# Antibody Fv variants against ThiS

The target is the thiamine biosynthesis protein ThiS from Thermoprotei: MVKVIILPNGDEVSIKFSRPVRLINVLKELGFNPEGVVALRGDELITEDDVVSDDDLLKLIKVRSFG

The starting Fv, numbered sequentially along its heavy chain (HC) and light chain (LC), is: VH: QVQLVQSGAEVKKPGSSVKVSCKASGGTSSINLYSWVRQAPGQGLEWMGWIDPSKDAFNYAQKFQGRVIITADESSNTAYMELNSLKSEDTAVYYCAKIEDDDDDDDDDDDISAYNIWGQGTMVTVSS VL: DIVLTQTPLSLPVSLGDQASISCRSSQSLVDYYGNTYLHWYLQKPGQSPKLLIYKASNRLSGVPDRFSGSGSGTDFTLKISRVEAEDLGVYFCSQSELYTSATFGAGTKLELK

Computed backbone of the complex, before any changes:
């Protein structure tokens, strides 16, 4: 089970994949635009090509537009 | 259009559990997400969590972590919300809700992103 | 955490009046592409909430033209140009996206003077 923390609001989404997937696929399954988020595995920045394994803890920091 | 029908009202004692069902019927839905929202008497709306069984994904509000279990049976189009260790402050109407796209897949300005389908609500009363 | 603050909490009107309800968010509700995830609901006594306006300004199919939503970033307004009896009830603003939590304002009760 991958746990995805969505910031800044702190939502904790749990999602299961049958196999390791690339980050871009996690984002697509949860309806995130890759250009609209910054992704961390633990405290390390990862990119959309990085492989996400079972039991990974991801943080998705939403990029906001200031008006 | 999809309709959500919930199980009937319940009276519970403190410390017990309740399980409310929510069945989707009356149409087709491309989005399998079920959300639960409650409303205490005379109070506002409080989001509890959601489940998407087609993606094996869920999210619970921090307030209910450890007490709420949201499940779904995709084959019967039914979601369930179980709330454990009931207290008097859990007396509320419990709603299930869905986000339903209202058009075909080729028009992205029709993405609603809001709960547009609601169950009729289930009153749960917790009293000693 | 996102906090939605509605004003006023009670709005007494006469039928035919214009009504205006405000919602302020503690954080911007605009995404990377400029989509704004603020929504408006009406709840009549004894009924479930019903969606009126999604994404700040889009009327749901079947919602009368007298309802309009506007706003940017953190400040949002719902207007009713001519209040009818069927419009009475409690209005909630809300923020949500498909796979996020949801937040609701405390509500604004639209009621007869």
């Amino acid at each position: 089970m991958v746990k995805v923390i969505i910031l800044p609001n702190g939502d904790e989404v749990s999602i299961k994949f049958s196999r390791p997937v690339r980050l871009i696929n996690v984002l697509k399954e949860l309806g995130f635009n890759p250009e609209g988020v910054v992704a961390l595995r633990g405290d390390e920045l990862i990119t959309e090509d990085d492989v996400v394994s079972d039991d990974d803890l991801l943080k998705l920091i939403k990029v906001r537009s200031f008006g | 259009q999809v309709q959500l029908v919930q199980s009937g009202a319940e009276v519970k004692k403190p410390g017990s559990s309740v399980k409310v069902s929510c069945k989707a019927s009356g149409g087709t839905s491309s989005i399998n997400l079920y959300s639960w929202v409650r409303q205490a008497p005379g109070q506002g709306l409080e989001w509890m969590g959601w489940i998407d069984p087609s993606k094996d994904a869920f999210n619970y509000a921090q307030k209910f972590q450890g007490r709420v279990i949201i499940t779904a049976d995709e084959s019967s189009n039914t979601a369930y919300m179980e709330l454990n260790s009931l207290k008097s402050e859990d007396t509320a109407v419990y709603y299930c809700a869905k986000i339903e796209d209202d058009d075909d897949d080729d028009d992205d300005d029709d993405d609603i992103s809001a709960y547009n389908i609601w169950g009729q609500g289930t009153m749960v009363t917790v009293s000693s | 955490d996102i906090v939605l603050t509605q004003t006023p909490l009670s709005l007494p009107v006469s039928l035919g009046d214009q009504a205006s309800i405000s919602c302020r968010s503690s954080q911007s509700l605009v995404d990377y592409y400029g989509n704004t995830y603020l929504h408006w609901y009406l709840q009549k006594p004894g009924q479930s909430p019903k969606l009126l306006i999604y994404k700040a300004s889009n009327r749901l199919s079947g919602v009368p033209d007298r309802f309009s939503g506007s706003g940017s970033g953190t400040d949002f307004t719902l207007k009713i140009s001519r209040v009818e009896a069927e419009d009475l009830g409690v209005y909630f603003c809300s923020q949500s996206e498909l796979y996020t939590s949801a937040t609701f304002g405390a509500g604004t009760k639209l009621e007869l003077k």

All structures and binding outcomes are computational predictions, not measurements.

## 1. LC Tyr33→Ser

LC Tyr33→Ser strengthens the predicted interaction and is carried forward. In CDR-L1, the tyrosine hydrogen-bonds to target Asn33 and Glu35, whereas serine makes no steady contact. These lost contacts do not explain the gain.

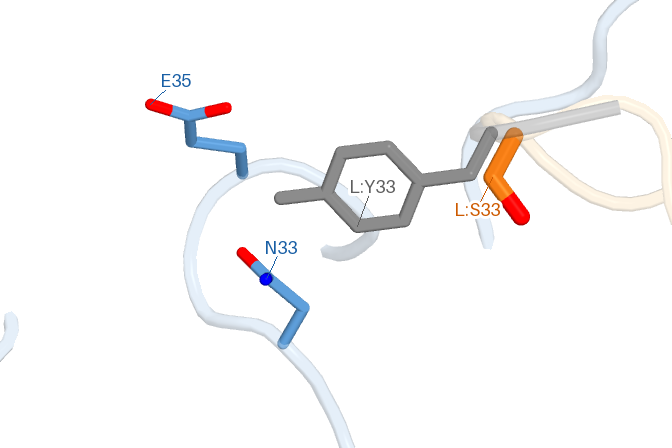
LC Tyr33→Ser near target Asn33 and Glu35, with the old side chain gray, the new one orange and target residues blue. In every panel, a dashed line is a polar contact in that particular model; only those that persist from model to model count as bonds in the text.

## 2. HC Ala57→Met + LC Tyr99→Leu

Introducing HC Ala57→Met + LC Tyr99→Leu brings a steep decline in predicted binding, and both are dropped. Ala57 (CDR-H2) lies against target Ile15, and Tyr99 (CDR-L3) against target Leu30. The variant has no reliable placement; methionine may crowd the first site, or leucine may fit the second poorly.

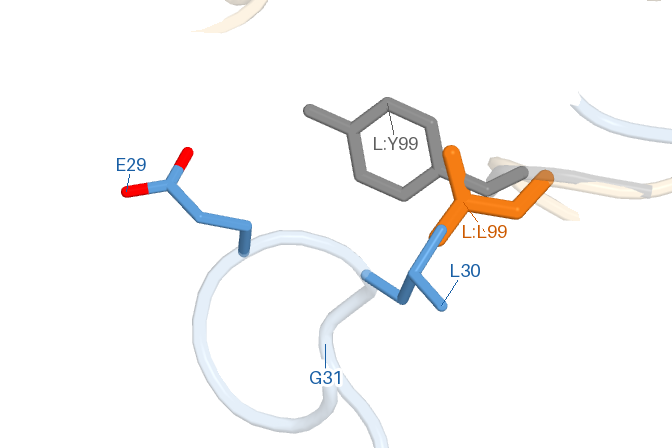
LC Tyr99→Leu beside target Glu29, Leu30 and Gly31.

## 3. HC Lys55→Tyr + HC Asn59→His

Given HC Lys55→Tyr + HC Asn59→His, the Fv is predicted to bind far worse, so neither is kept. In CDR-H2, Lys55 forms a salt bridge and a backbone hydrogen bond with target Glu29, while Asn59 touches target Val13. The new binding mode is uncertain, but tyrosine cannot supply the positive charge and histidine adds bulk.

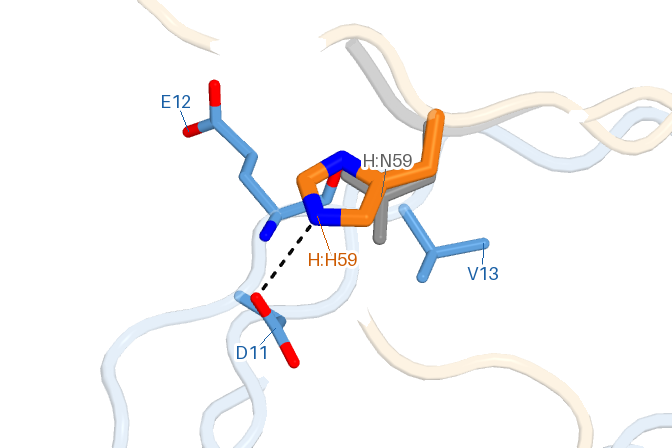
HC Asn59→His beside target Asp11, Glu12 and Val13.

## 4. LC Tyr32→Asn + LC Glu97→Lys

LC Tyr32→Asn + LC Glu97→Lys greatly weakens the modelled interaction and is discarded. Tyr32 (CDR-L1) rests on target Gly36, and Glu97 (CDR-L3) pairs with target Lys62. No dependable complex emerges. Repulsion between two lysines is a plausible cause, although the smaller residue at 32 may contribute.

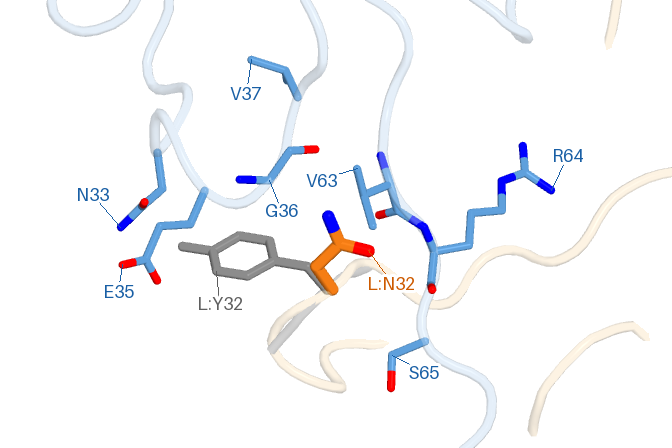
LC Tyr32→Asn, laid onto the earlier design's pose, near target Glu35, Gly36 and Ser65.

## 5. LC Ser28→Glu + LC Tyr99→Val

With LC Ser28→Glu + LC Tyr99→Val, computed binding falls sharply, and the pair is dropped. Ser28 (CDR-L1) contacts target Phe66, an unpromising partner for a carboxylate, and valine may be too short to replace tyrosine against target Leu30. Neither idea can be checked, as the variant's position is unresolved.

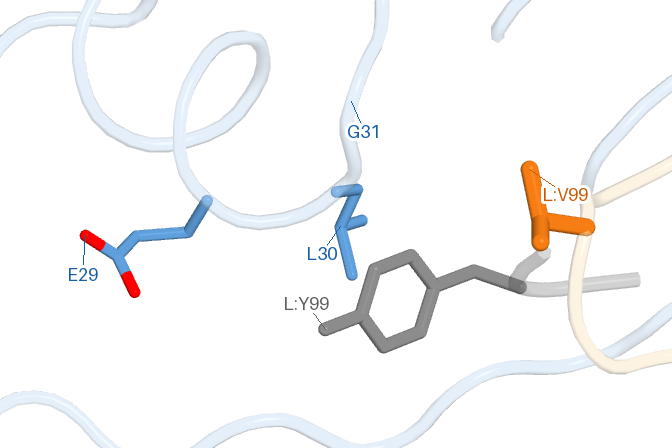
LC Tyr99→Val, laid onto the earlier design's pose, near target Glu29, Leu30 and Gly31.

## 6. LC Ser28→Asn + LC Ser101→Val

An Fv carrying LC Ser28→Asn + LC Ser101→Val is expected to bind much worse, and neither is retained. Ser101 (CDR-L3) hydrogen-bonds to target Asp11 through both backbone and side chain, and valine lacks the necessary hydroxyl. Without a trustworthy pose, this loss cannot be separated from the change beside target Phe66.

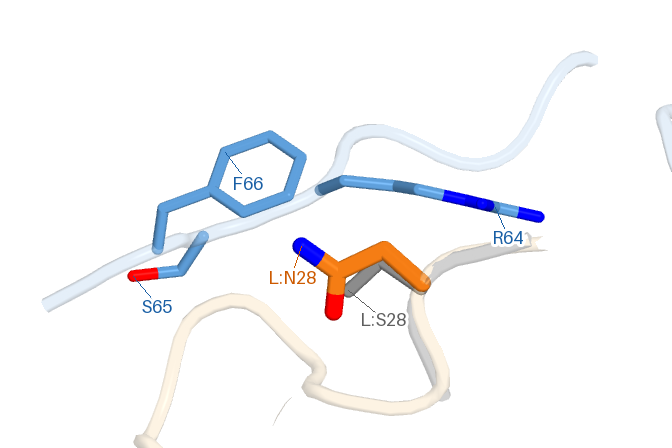
LC Ser28→Asn, laid onto the earlier design's pose, near target Arg64, Ser65 and Phe66.

## 7. LC Glu97→Asp + LC Thr100→Val

LC Glu97→Asp + LC Thr100→Val severely weakens the predicted interaction and is set aside. The variant cannot be placed with confidence. Aspartate keeps the charge but may not reach target Lys62, while valine removes a hydroxyl from a CDR-L3 residue that only grazes target Asn9 and Asp11.

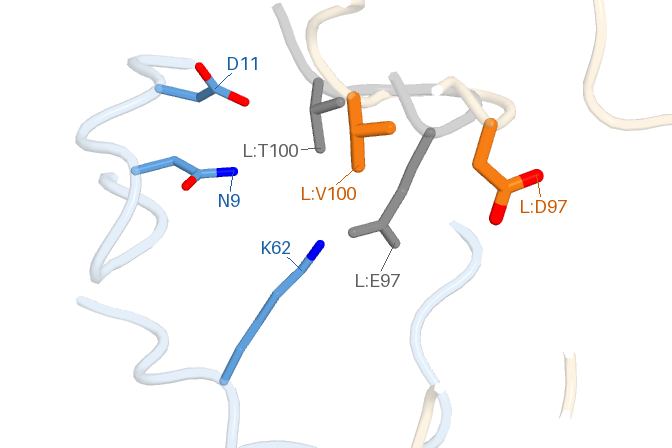
LC Glu97→Asp and LC Thr100→Val near target Asn9, Asp11 and Lys62.

## 8. HC Ala57→Gly + LC Tyr99→Gly

Introducing HC Ala57→Gly + LC Tyr99→Gly causes a large drop in modelled binding, and neither is kept. The side chains that meet target Ile15 and Leu30 both disappear. Lost hydrophobic contact and more flexible loops could each explain why no convincing complex forms.

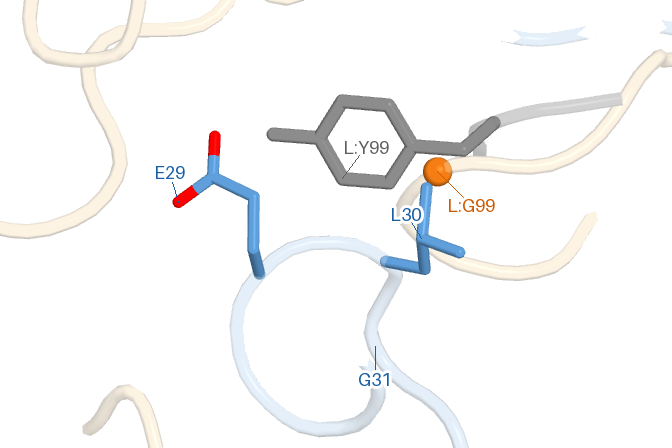
LC Tyr99→Gly beside target Glu29, Leu30 and Gly31.

## 9. LC Ser28→Phe + LC Asp31→Phe

Given LC Ser28→Phe + LC Asp31→Phe, the Fv is predicted to bind better, and this becomes the best design so far. Position 28 trades target Phe66 for Arg64. Asp31 only brushes target Val63 and Ser65, whereas Phe31 lies against Pro8, Lys62 and Arg64. LC Asp1 also gains a backbone hydrogen bond with target Pro8. The two CDR-L1 rings probably help by covering proline and the aliphatic stems of the basic residues, though their separate shares are unknown.

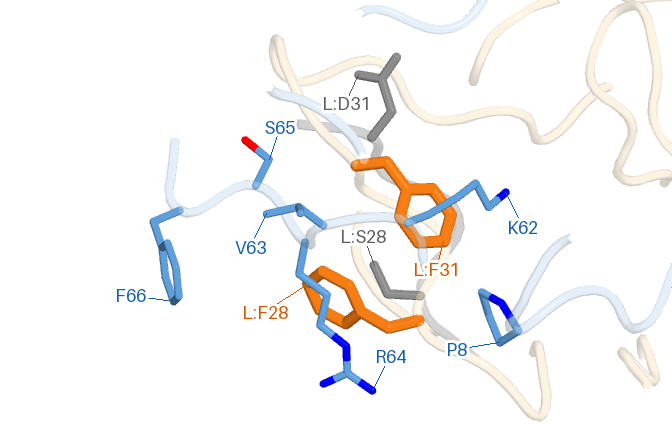
LC Ser28→Phe and LC Asp31→Phe near target Pro8, Lys62, Arg64 and Phe66.

## 10. HC Phe58→His + LC Val30→Ile

HC Phe58→His + LC Val30→Ile markedly weakens the computed interaction and is discarded. Position 58 (CDR-H2) still touches target Met1 and Ser14, position 30 (CDR-L1) still touches target Ser65, and both keep their backbone hydrogen bonds. The contacts therefore leave the decline unexplained.

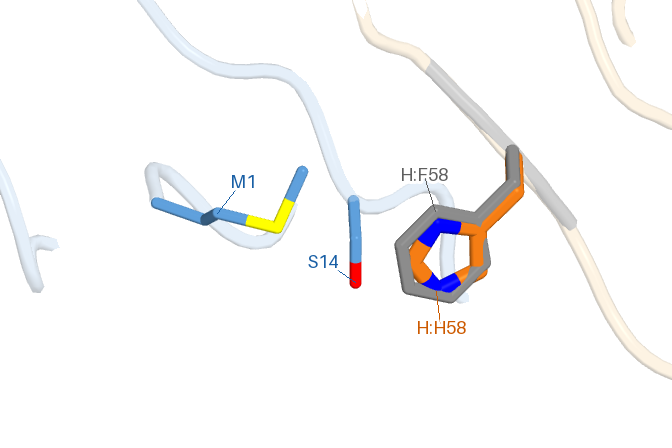
HC Phe58→His beside target Met1 and Ser14.

## 11. LC Gln27→Phe + LC Phe31→Asp

With LC Gln27→Phe + LC Phe31→Asp, predicted binding improves, and both are carried forward. In CDR-L1, Phe27 settles against target Pro8, which glutamine only skims, while the restored Asp31 gives up the ring's contacts and just reaches target Ser65. LC Phe28 gains target Val63, and LC Tyr32 gains target Ser65. Hydrogen bonds to the target backbone at Glu29, Val63 and Ser65 are lost, suggesting that better packing outweighs them.

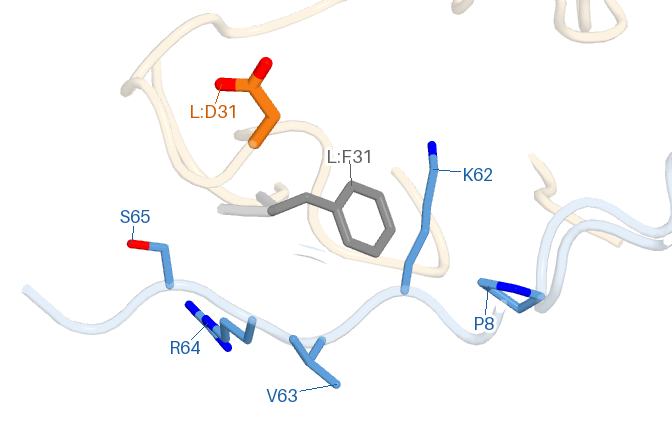
LC Phe31→Asp near target Pro8, Lys62, Arg64 and Ser65.

## 12. LC Phe27→Gln

An Fv given LC Phe27→Gln is predicted to bind far worse, so Phe27 stays. Glutamine still contacts target Pro8, and HC Lys55 regains its hydrogen bond to target Glu29. However, LC Asp1 loses its bond with target Pro8, and HC Asn59 loses target Asp11. This single substitution shows that Phe27 matters in the model, perhaps because a ring against proline steadies the wider interface.

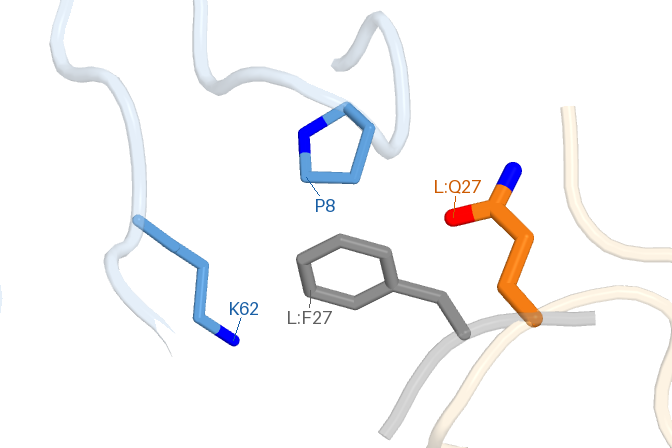
LC Phe27→Gln beside target Pro8 and Lys62.

## 13. HC Ala57→Gly + HC Phe58→Ala

HC Ala57→Gly + HC Phe58→Ala greatly weakens the predicted interaction and is dropped. These neighbors cover target Met1, Ser14 and Ile15, and Phe58 bonds backbone to backbone with Ser14. The variant has no well-defined pose, possibly because trimming both side chains leaves that strand pairing unsupported.

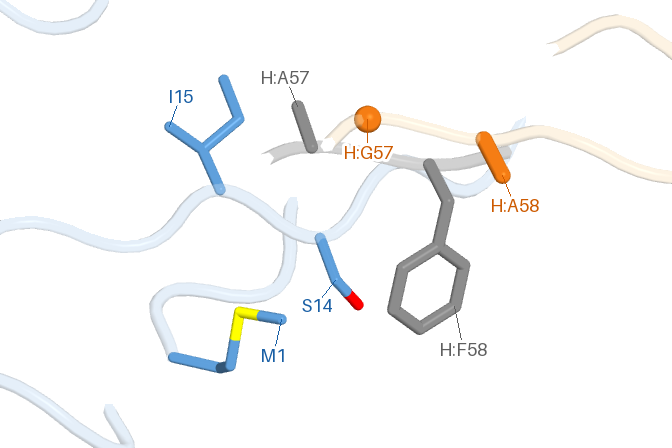
HC Ala57→Gly and HC Phe58→Ala near target Met1, Ser14 and Ile15.

## 14. LC Tyr32→Arg

Introducing LC Tyr32→Arg lowers modelled binding, and it is not retained. In the best design so far, tyrosine hydrogen-bonds to target Glu35 and touches both Glu35 and Ser65. Arginine forms a salt bridge with Glu35 but leaves Ser65. The new charge pair apparently does not repay the contacts it replaces.

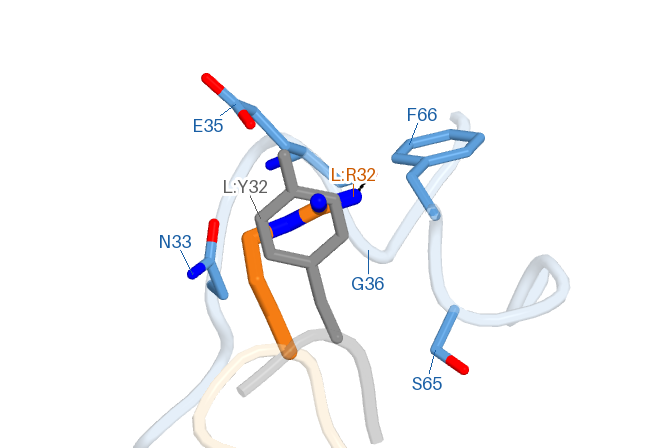
LC Tyr32→Arg near target Glu35, Gly36 and Ser65.

## 15. HC Phe58→Asn

With HC Phe58→Asn, the Fv is expected to bind worse, so phenylalanine remains. The backbone hydrogen bond with target Ser14 survives, but packing against target Met1 and Ser14 is lost. A large nonpolar ring thus seems to contribute here, consistent with the declines in the variants containing histidine or alanine.

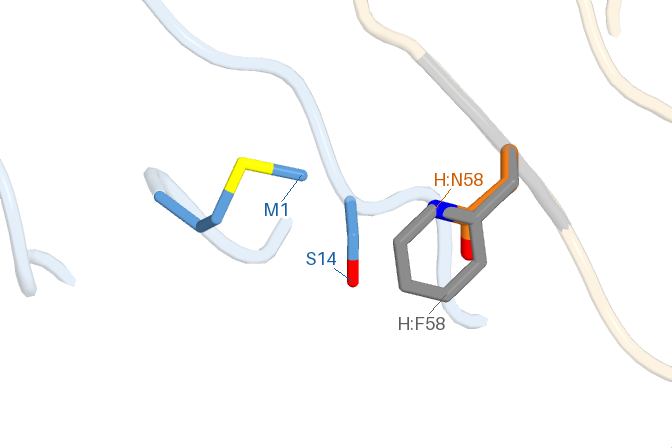
HC Phe58→Asn beside target Met1 and Ser14.

## 16. HC Asn59→Thr + LC Phe28→Leu

HC Asn59→Thr + LC Phe28→Leu weakens the computed interaction by a wide margin and is discarded. Threonine keeps target Val13 but exchanges Asp11 for a hydrogen bond to the Glu12 backbone. Leucine bonds through its backbone to target Arg64 and lies against Phe66, giving up the ring's packing on Val63 and Arg64. The bond between LC Asp1 and target Pro8 also disappears, among other shifts. Either substitution could be responsible.

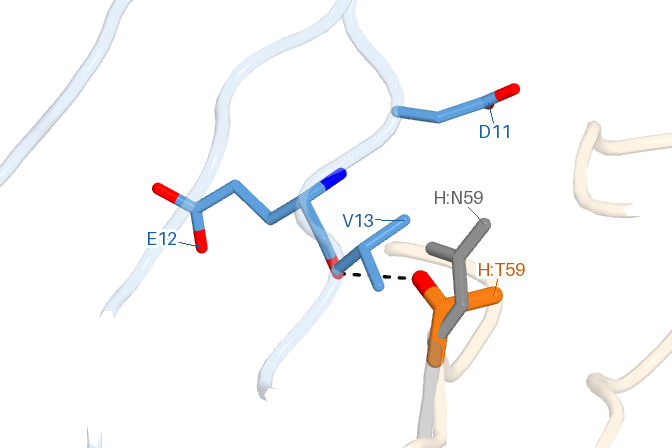
HC Asn59→Thr beside target Asp11, Glu12 and Val13.

## 17. HC Ile99→Val + LC Tyr32→Gln

Introducing HC Ile99→Val + LC Tyr32→Gln improves predicted binding, giving a new best design so far. HC position 99 (CDR-H3) has no steady target contact in either form. Gln32 leaves target Glu35, keeps Ser65 and adds Gly36. A neutral polar side chain may suit these small residues, but an indirect effect of Val99 cannot be excluded.

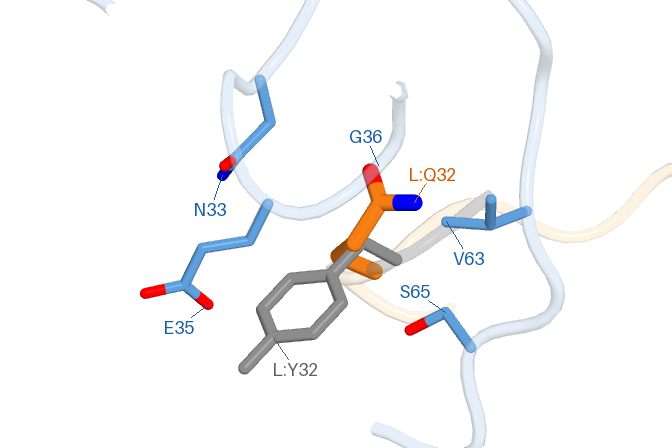
LC Tyr32→Gln near target Glu35, Gly36 and Ser65.

## 18. HC Asp56→Tyr + LC Tyr99→Met

Given HC Asp56→Tyr + LC Tyr99→Met, the Fv is predicted to bind worse, and neither is kept. Position 56 (CDR-H2) retains its backbone hydrogen bond with target Lys16, and methionine still meets target Leu30. The contacts offer no clear cause.

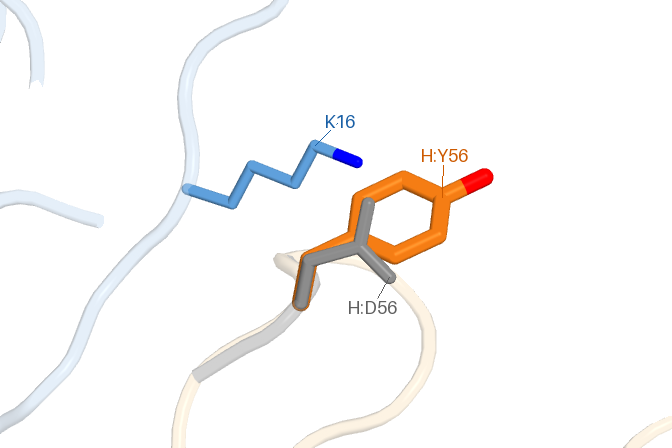
HC Asp56→Tyr beside target Lys16.

## Final design and target preferences

Variant 17 is the overall best, with a confidently modelled interface and far better predicted binding than the start. It carries HC Ile99→Val + LC Gln27→Phe + LC Ser28→Phe + LC Tyr32→Gln + LC Tyr33→Ser.

Its sequence is: VH: QVQLVQSGAEVKKPGSSVKVSCKASGGTSSINLYSWVRQAPGQGLEWMGWIDPSKDAFNYAQKFQGRVIITADESSNTAYMELNSLKSEDTAVYYCAKVEDDDDDDDDDDDISAYNIWGQGTMVTVSS VL: DIVLTQTPLSLPVSLGDQASISCRSSFFLVDQSGNTYLHWYLQKPGQSPKLLIYKASNRLSGVPDRFSGSGSGTDFTLKISRVEAEDLGVYFCSQSELYTSATFGAGTKLELK

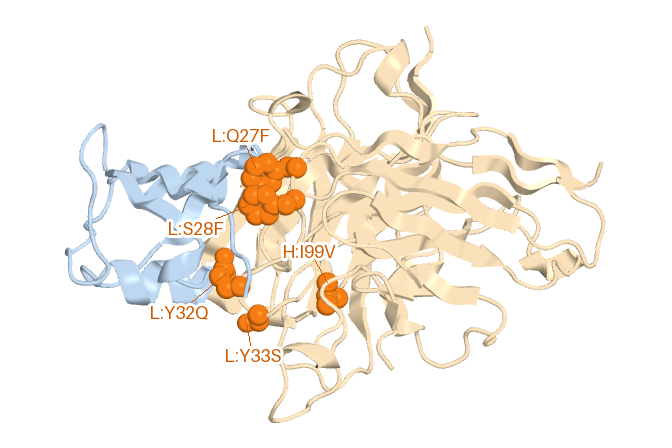
The final complex, with the target pale blue, the binder pale orange and side chains that differ from the start as orange spheres.

On the HC, the predictions favor a CDR-H2 that pairs with the target backbone at Ser14 and Lys16. The best-supported side chain is aromatic Phe58, against target Met1 and Ser14. Alongside it, small Ala57 meets target Ile15, Trp50 covers Val13, polar Asn59 spans Asp11 to Val13, and positive Lys55 pairs with Glu29.

On the LC, they favor aromatic rings in CDR-L1, most clearly Phe27 against target Pro8 and Lys62, with Phe28 against Val63 and Arg64. Small Ser33 and neutral Gln32 are preferred even at the cost of bonds to target Glu35. CDR-L3 offers a long acid, Glu97, to target Lys62, aromatic Tyr99 to Leu30, and the Ser101 hydroxyl to Asp11. Framework Asp1 and Ile2 engage target Pro8 and Asn9.

The predictions disfavor glutamine at LC 27, arginine at LC 32 and asparagine at HC 58. Substitutions at HC 55–57, HC 59, LC 97, LC 99 and LC 101 also warrant caution, although the evidence there comes only from pairs.